# Substitutions in a minibinder against a DUF4865 domain-containing protein

The target was a DUF4865 domain-containing protein from Actinomycetes, possibly a single domain of it.

Target sequence: MIAMQYEITLPTGYDMEVIRERVRTRGHALDDFEGLGFKAYLVRDTQYAPFYVWNTSAGMANFLYRGGGFQNIIRDFGRPAVLHWPGVAFLRGQATHARYATRKITRLAPEANPIEVVGEAEAGVGLAEGLHSVAVGVDPRSWEVVRFELWEEHPGEEGVYEVLHLSEPELGDIRAR

Starting binder sequence: SMIKILEKIIIKLQRIASDLTRKQAKPLRKIIDFLLAWLREAFKAARKGESSKGTFEKAIKKYQ

All structures and effects described here came from computation, and none was measured experimentally.

## The helix 2 face and its neighbours

The first mutant combined p.Phe43Tyr, p.Lys48Ser and p.Ile60Leu, and it ranked better than the starting binder. On binder helix 2, Tyr43 lay against target Gln94, Ala128 and Glu129, as phenylalanine had, while positions 48 and 60 made no stable target contact. Binder Glu7 and Arg15 each lost some interactions, so the contacts did not explain the gain. This mutant became the parent, the best design so far and the basis for further changes.

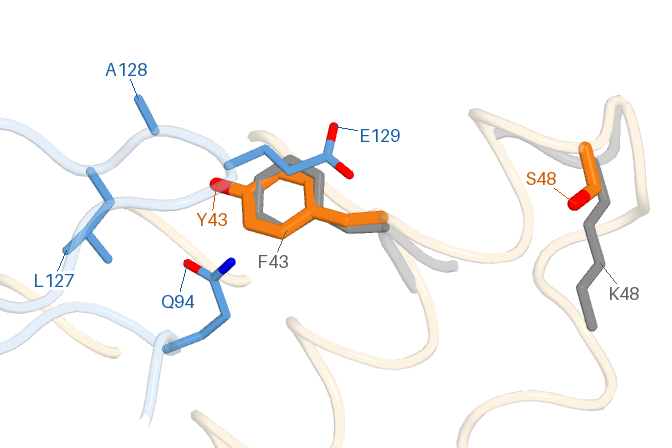
Close-up of p.Phe43Tyr and p.Lys48Ser, with old side chains in gray, new ones in orange, and target Gln94, Leu127, Ala128 and Glu129 in blue. Only one of the repeated predictions is pictured each time, with dashes for its possible hydrogen bonds; the description keeps to bonds found in a majority of the models.

With p.Glu7Gln, p.Leu20Met and p.Leu36Phe, computed binding went down sharply. In the parent, Glu7 on helix 1 touched target Leu127, the loop backbone at Leu20 hydrogen-bonded to target Arg175, and Leu36 on helix 2 rested on target Arg92, Gly93 and Gln94. The mutant could not be placed reliably on the target, leaving the cause unresolved.

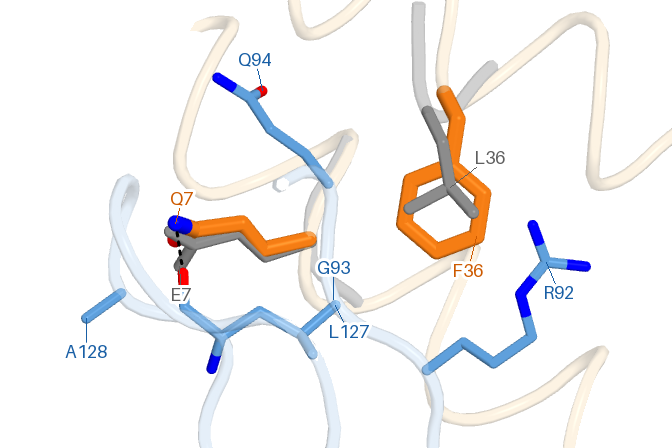
Substitutions p.Leu36Phe and p.Glu7Gln with target Arg92, Gly93, Gln94, Leu127 and Ala128.

A mutant carrying p.Ile10Leu, p.Leu20Val and p.Leu36Ser ranked far worse than the parent. Ile10 on binder helix 1 had contacted target Leu127, and serine would remove most of the nonpolar surface at binder position 36. No dependable complex emerged to show which change mattered.

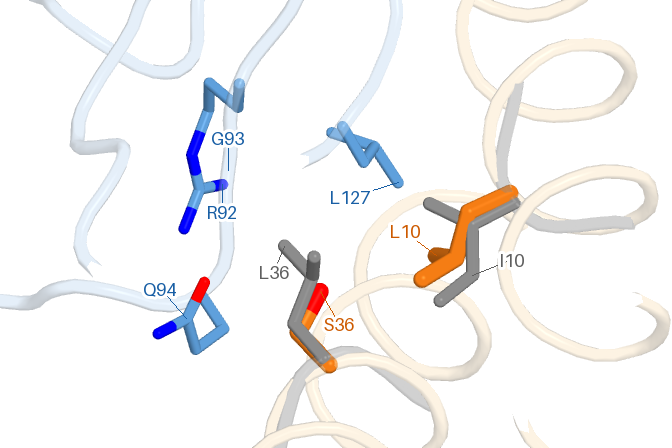
Substitutions p.Leu36Ser and p.Ile10Leu, overlaid on the parent's pose, with target Arg92, Gly93, Gln94 and Leu127.

On its own, p.Arg47Met was predicted to diminish binding greatly. Arg47 on binder helix 2 had formed a salt bridge with target Glu129, which methionine still touched but could not complement in charge. A new hydrogen bond from binder Arg29 to the backbone of target Ile174 did not compensate, suggesting that the charge pair mattered more than contact alone.

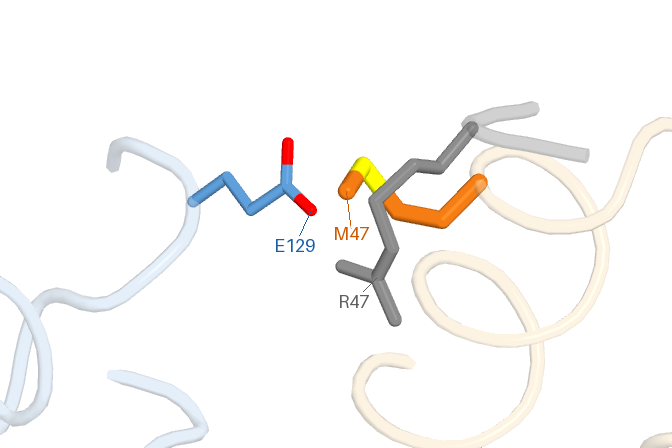
Substitution p.Arg47Met beside target Glu129.

## The loop and the middle of helix 2

The combination of p.Ile11Lys, p.Leu20Glu and p.Arg40Tyr ranked far worse. In the parent, Ile11 on helix 1 sat against target Leu91 and Leu127, and Arg40 on helix 2 against target Gln94. A charged lysine would plausibly suit those leucines poorly, but the mutant's placement was uncertain and no substitution was isolated.

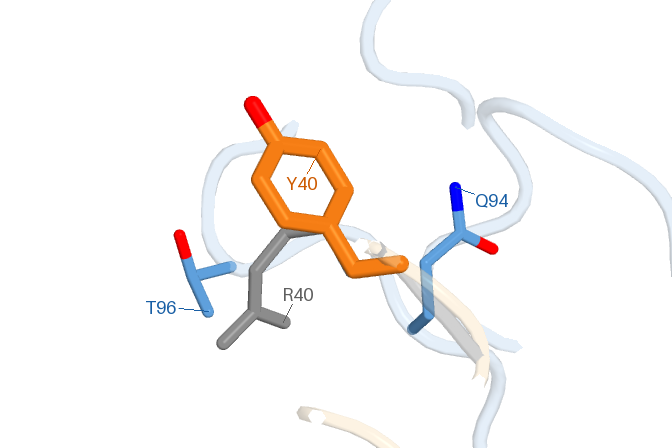
Substitution p.Arg40Tyr, overlaid on the parent's pose, with target Gln94 and Thr96.

Together, p.Leu20Gln, p.Arg22Leu and p.Arg40His left computed binding about the same, and the parent was retained. Binder Gln20 kept the hydrogen bond to target Arg175, which used the binder's main chain. Leu22, early in helix 2, preserved contact with target Asp173 and also reached target Arg175, while His40 still met target Gln94. Neither of the replaced arginines appeared essential in this combination.

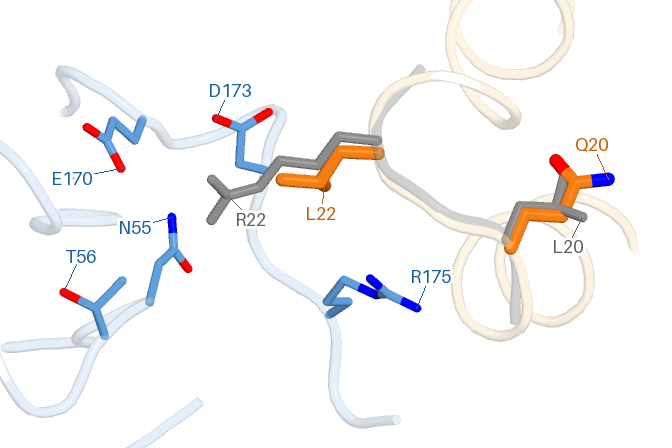
Substitutions p.Arg22Leu and p.Leu20Gln with target Asn55, Thr56, Glu170, Asp173 and Arg175.

The single substitution p.Leu36Ile sent computed binding steeply down. Isoleucine stayed against target Arg92 and Gln94 but lost Gly93, and binder Tyr43 lost target Ala128. The two isomers differ only in branching, so the fit against this target loop probably depended on shape as well as hydrophobicity.

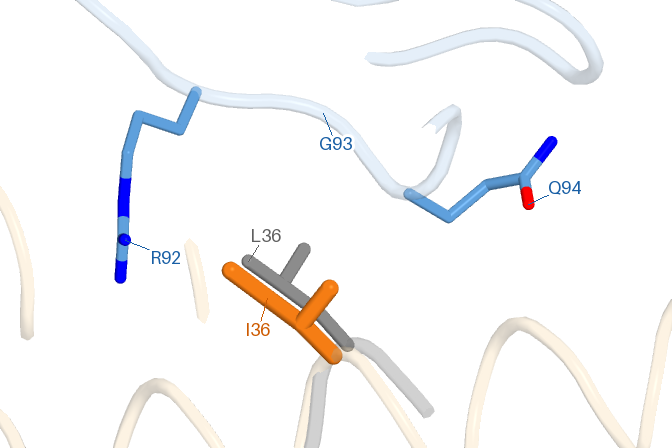
Substitution p.Leu36Ile with target Arg92, Gly93 and Gln94.

## The periphery and the patch around target Gln94 and Glu129

Introducing p.Met2Ile, p.Ala37Ile and p.Ala46Lys was predicted to boost binding, and all three were carried forward. Position 2 on binder helix 1 and positions 37 and 46 on helix 2 had no lasting target contact before or after. Binder Arg47 gained packing against target Glu129, so the benefit may have been indirect, although its source could not be assigned.

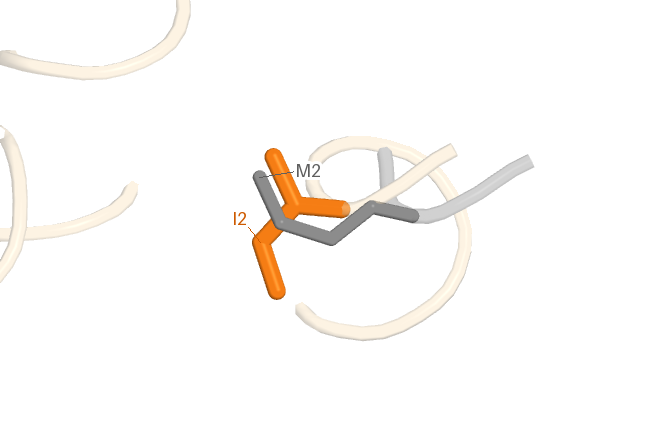
Substitution p.Met2Ile, with no target residue near enough to be drawn.

The mutant with p.Arg29His, p.Leu39Val and p.Tyr43Phe, all on helix 2, ranked level with the new parent and was not kept. His29 gave up a hydrogen bond to the backbone of target Gly172 but removed a positive charge near target Arg175. Val39 touched target Leu127 as well as Gln94, and Phe43 lost a hydrogen bond to the backbone of target Glu129 while gaining contact with Ala128. These and other gains and losses across the interface seemed to cancel.

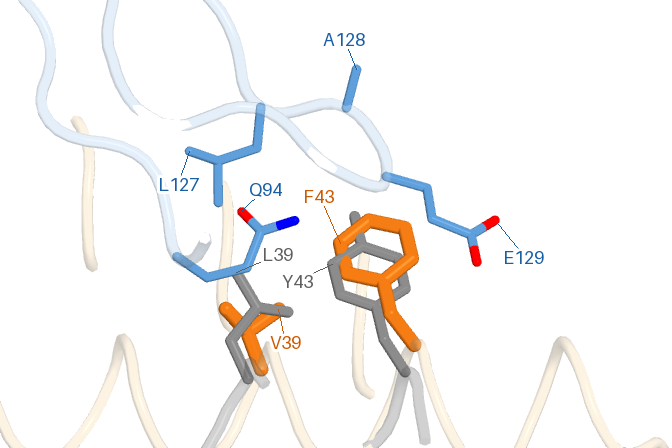
Substitutions p.Tyr43Phe and p.Leu39Val with target Gln94, Leu127, Ala128 and Glu129.

After p.Ile37Asp, p.Tyr43Arg and p.Lys46Ala, computed binding went far down. Binder Arg43 kept contact with target Gln94 and Glu129, and exchanged the hydrogen bond to the Glu129 backbone for bonds to Gln94 and the Leu127 backbone. Positions 37 and 46 still made no steady contact, while binder Glu7 lost target Leu127 and Ser18 lost its backbone bond to target Arg175. Removal of the aromatic ring may have contributed, but it was not tested alone.

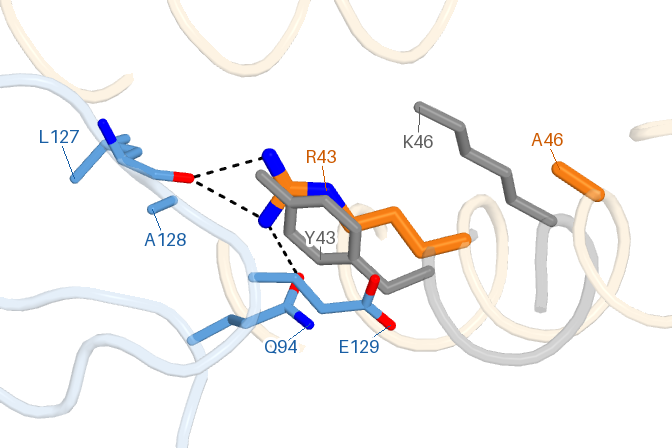
Substitutions p.Tyr43Arg and p.Lys46Ala with target Gln94, Leu127, Ala128 and Glu129.

Combining p.Ser18Trp, p.Asp33Leu and p.Leu39Asn was predicted to diminish binding severely. The changes added bulk where binder helix 1 met target Arg175, removed the helix 2 carboxylate that paired with target Arg92, and made a contact with target Gln94 polar. Any could have been costly, and no trustworthy pose was available to separate them.

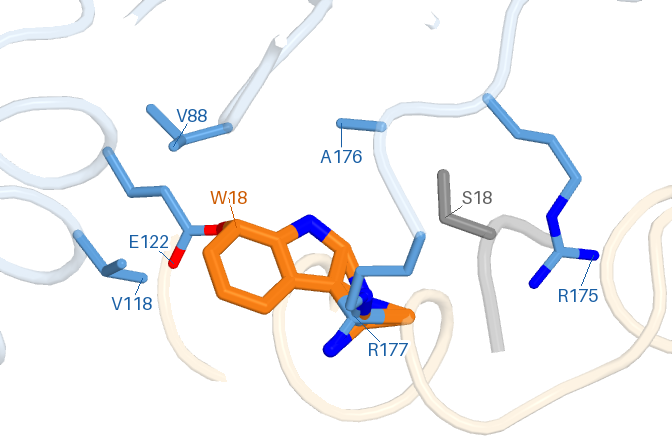
Substitution p.Ser18Trp with target Val88, Val118, Glu122, Arg175, Ala176 and Arg177.

By itself, p.Arg40Gly ranked better, giving a new parent. Arginine had leaned on target Gln94, which glycine only grazed. Binder Leu39 and Arg47 also lost packing, while binder Arg22 no longer lay close to the like-charged target Arg175. Relief of that repulsion or of local crowding might have helped, but the contacts offered no clear explanation.

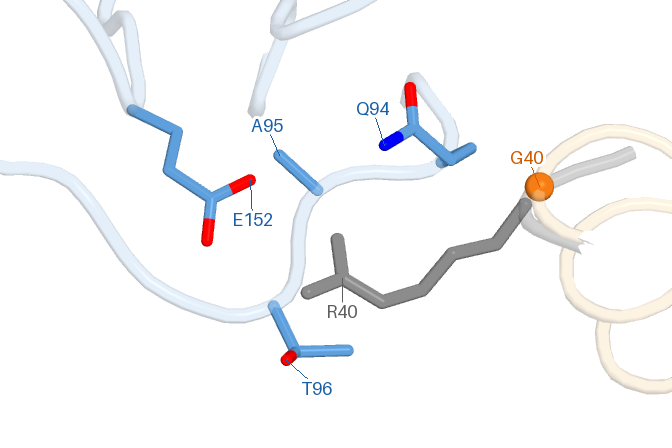
Substitution p.Arg40Gly with target Gln94, Ala95, Thr96 and Glu152.

## Helix 1 and the surface around target Leu127

With p.Gln14Asn, p.Arg15Ala and p.Arg47Leu, the binder ranked far worse than the parent. On helix 1, Gln14 had lain against target Leu91 and Arg92 and hydrogen-bonded to the Arg92 backbone, and Arg15 had bonded to the backbone of target Glu122. The mutant had no reliable pose, but shorter side chains might have missed these partners. Leu47, like Met47 earlier, also lacked the charge to pair with target Glu129.

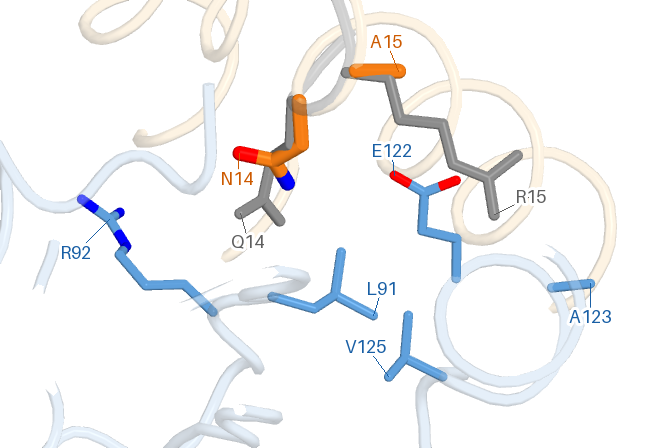
Substitutions p.Gln14Asn and p.Arg15Ala, overlaid on the parent's pose, with target Leu91, Arg92, Glu122, Ala123 and Val125.

The substitutions p.Leu20Glu, p.Leu39Phe and p.Tyr43Asn drove computed binding strongly down. Binder Glu20 kept the backbone bond to target Arg175. Phe39 settled on target Leu127, which leucine had only brushed, and binder Glu7 and Leu36 gained interactions there as Ile11 lost its own. Asn43 retained target Glu129 but lost Gln94 and Ala128, again consistent with a role for the ring, though not proof of one.

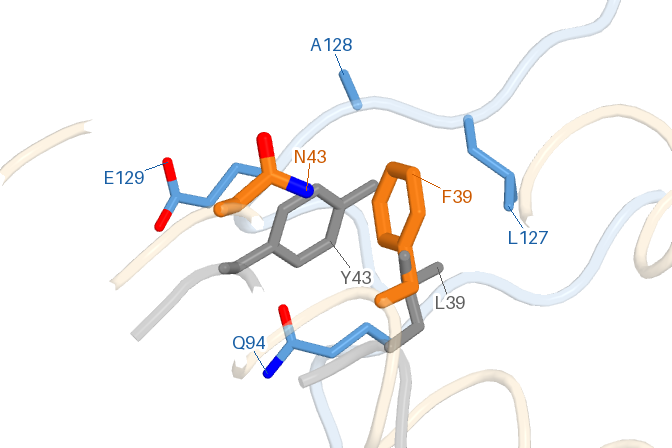
Substitutions p.Tyr43Asn and p.Leu39Phe with target Gln94, Leu127, Ala128 and Glu129.

A mutant bearing p.Glu7Ile, p.Ile11Met and p.Arg22Leu ranked much worse, and its position on the target was uncertain. Leu22 could not keep the parent's salt bridge to target Asp173, but it had been tolerated in an earlier background. Suspicion therefore fell tentatively on the helix 1 changes, which faced target Leu91 and Leu127.

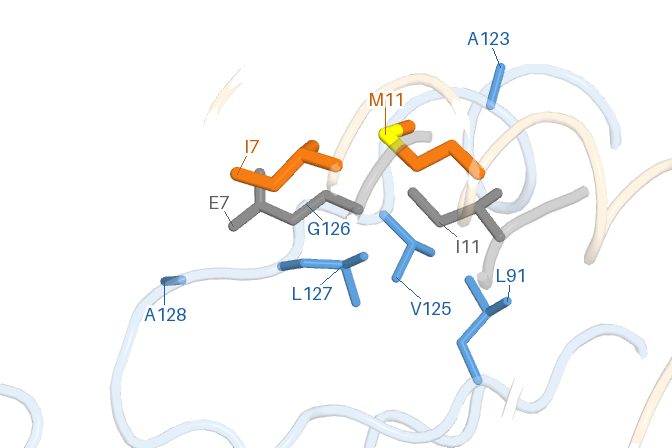
Substitutions p.Ile11Met and p.Glu7Ile with target residues including Leu91, Val125, Gly126 and Leu127.

Jointly, p.Glu7Ile, p.Gln14Met and p.Gly40Tyr were predicted to diminish binding greatly. Methionine lacked the amide that linked binder Gln14 to the backbone of target Arg92, and tyrosine restored bulk near target Gln94. Without a credible model of the complex, these remained possible causes, as did the change at binder position 7 beside target Leu127.

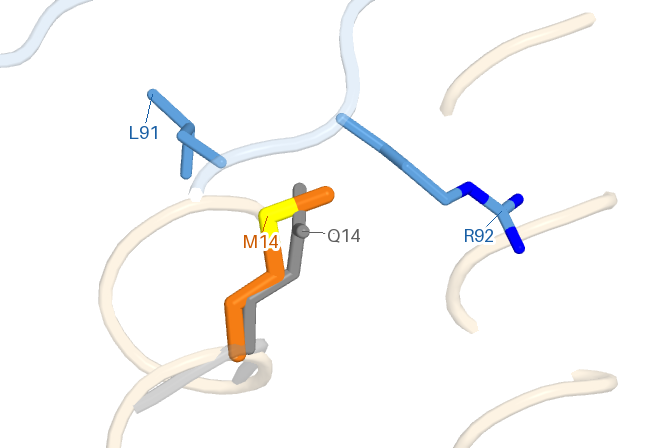
Substitution p.Gln14Met, overlaid on the parent's pose, with target Leu91 and Arg92.

## The interface as a whole

The best design carried p.Met2Ile, p.Ala37Ile, p.Arg40Gly, p.Phe43Tyr, p.Ala46Lys, p.Lys48Ser and p.Ile60Leu. It ranked far better than the starting binder, and its interface was predicted with confidence.

Final binder sequence: SIIKILEKIIIKLQRIASDLTRKQAKPLRKIIDFLLIWLGEAYKAKRSGESSKGTFEKALKKYQ

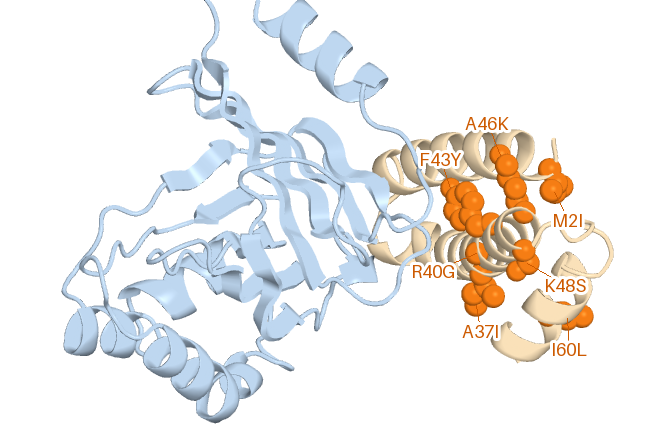
The whole final complex, with the target in pale blue, the binder in pale orange and side chains that differ from the start as orange spheres.

The predictions most clearly favored three binder features, each supported by a single substitution: leucine at 36 against target Arg92, Gly93 and Gln94, positively charged arginine at 47 opposite target Glu129, and glycine over arginine at 40. Combined substitutions also pointed to an aromatic ring, tyrosine or phenylalanine, at 43 over target Gln94, Ala128 and Glu129.

With less certainty, the predictions favored keeping binder Glu7, Ile10 and Ile11 around target Leu127, and the long polar side chains of Gln14 and Arg15 bonded to the target backbone. Binder Asp19, Arg22 and Asp33 supplied opposite charges to target Arg177, Asp173 and Arg92, respectively, and the binder backbone at 18 and 20 held target Arg175. Binder positions 20, 22, 29 and 39 tolerated some change.

The clearest changes to avoid, according to the predictions, were isoleucine at 36 and loss of the charge at 47. Polar, nonaromatic residues at 43, tyrosine at 40, and replacements of Glu7, Ile11 or Gln14 appeared only in poorly ranked mutants, although always alongside other substitutions.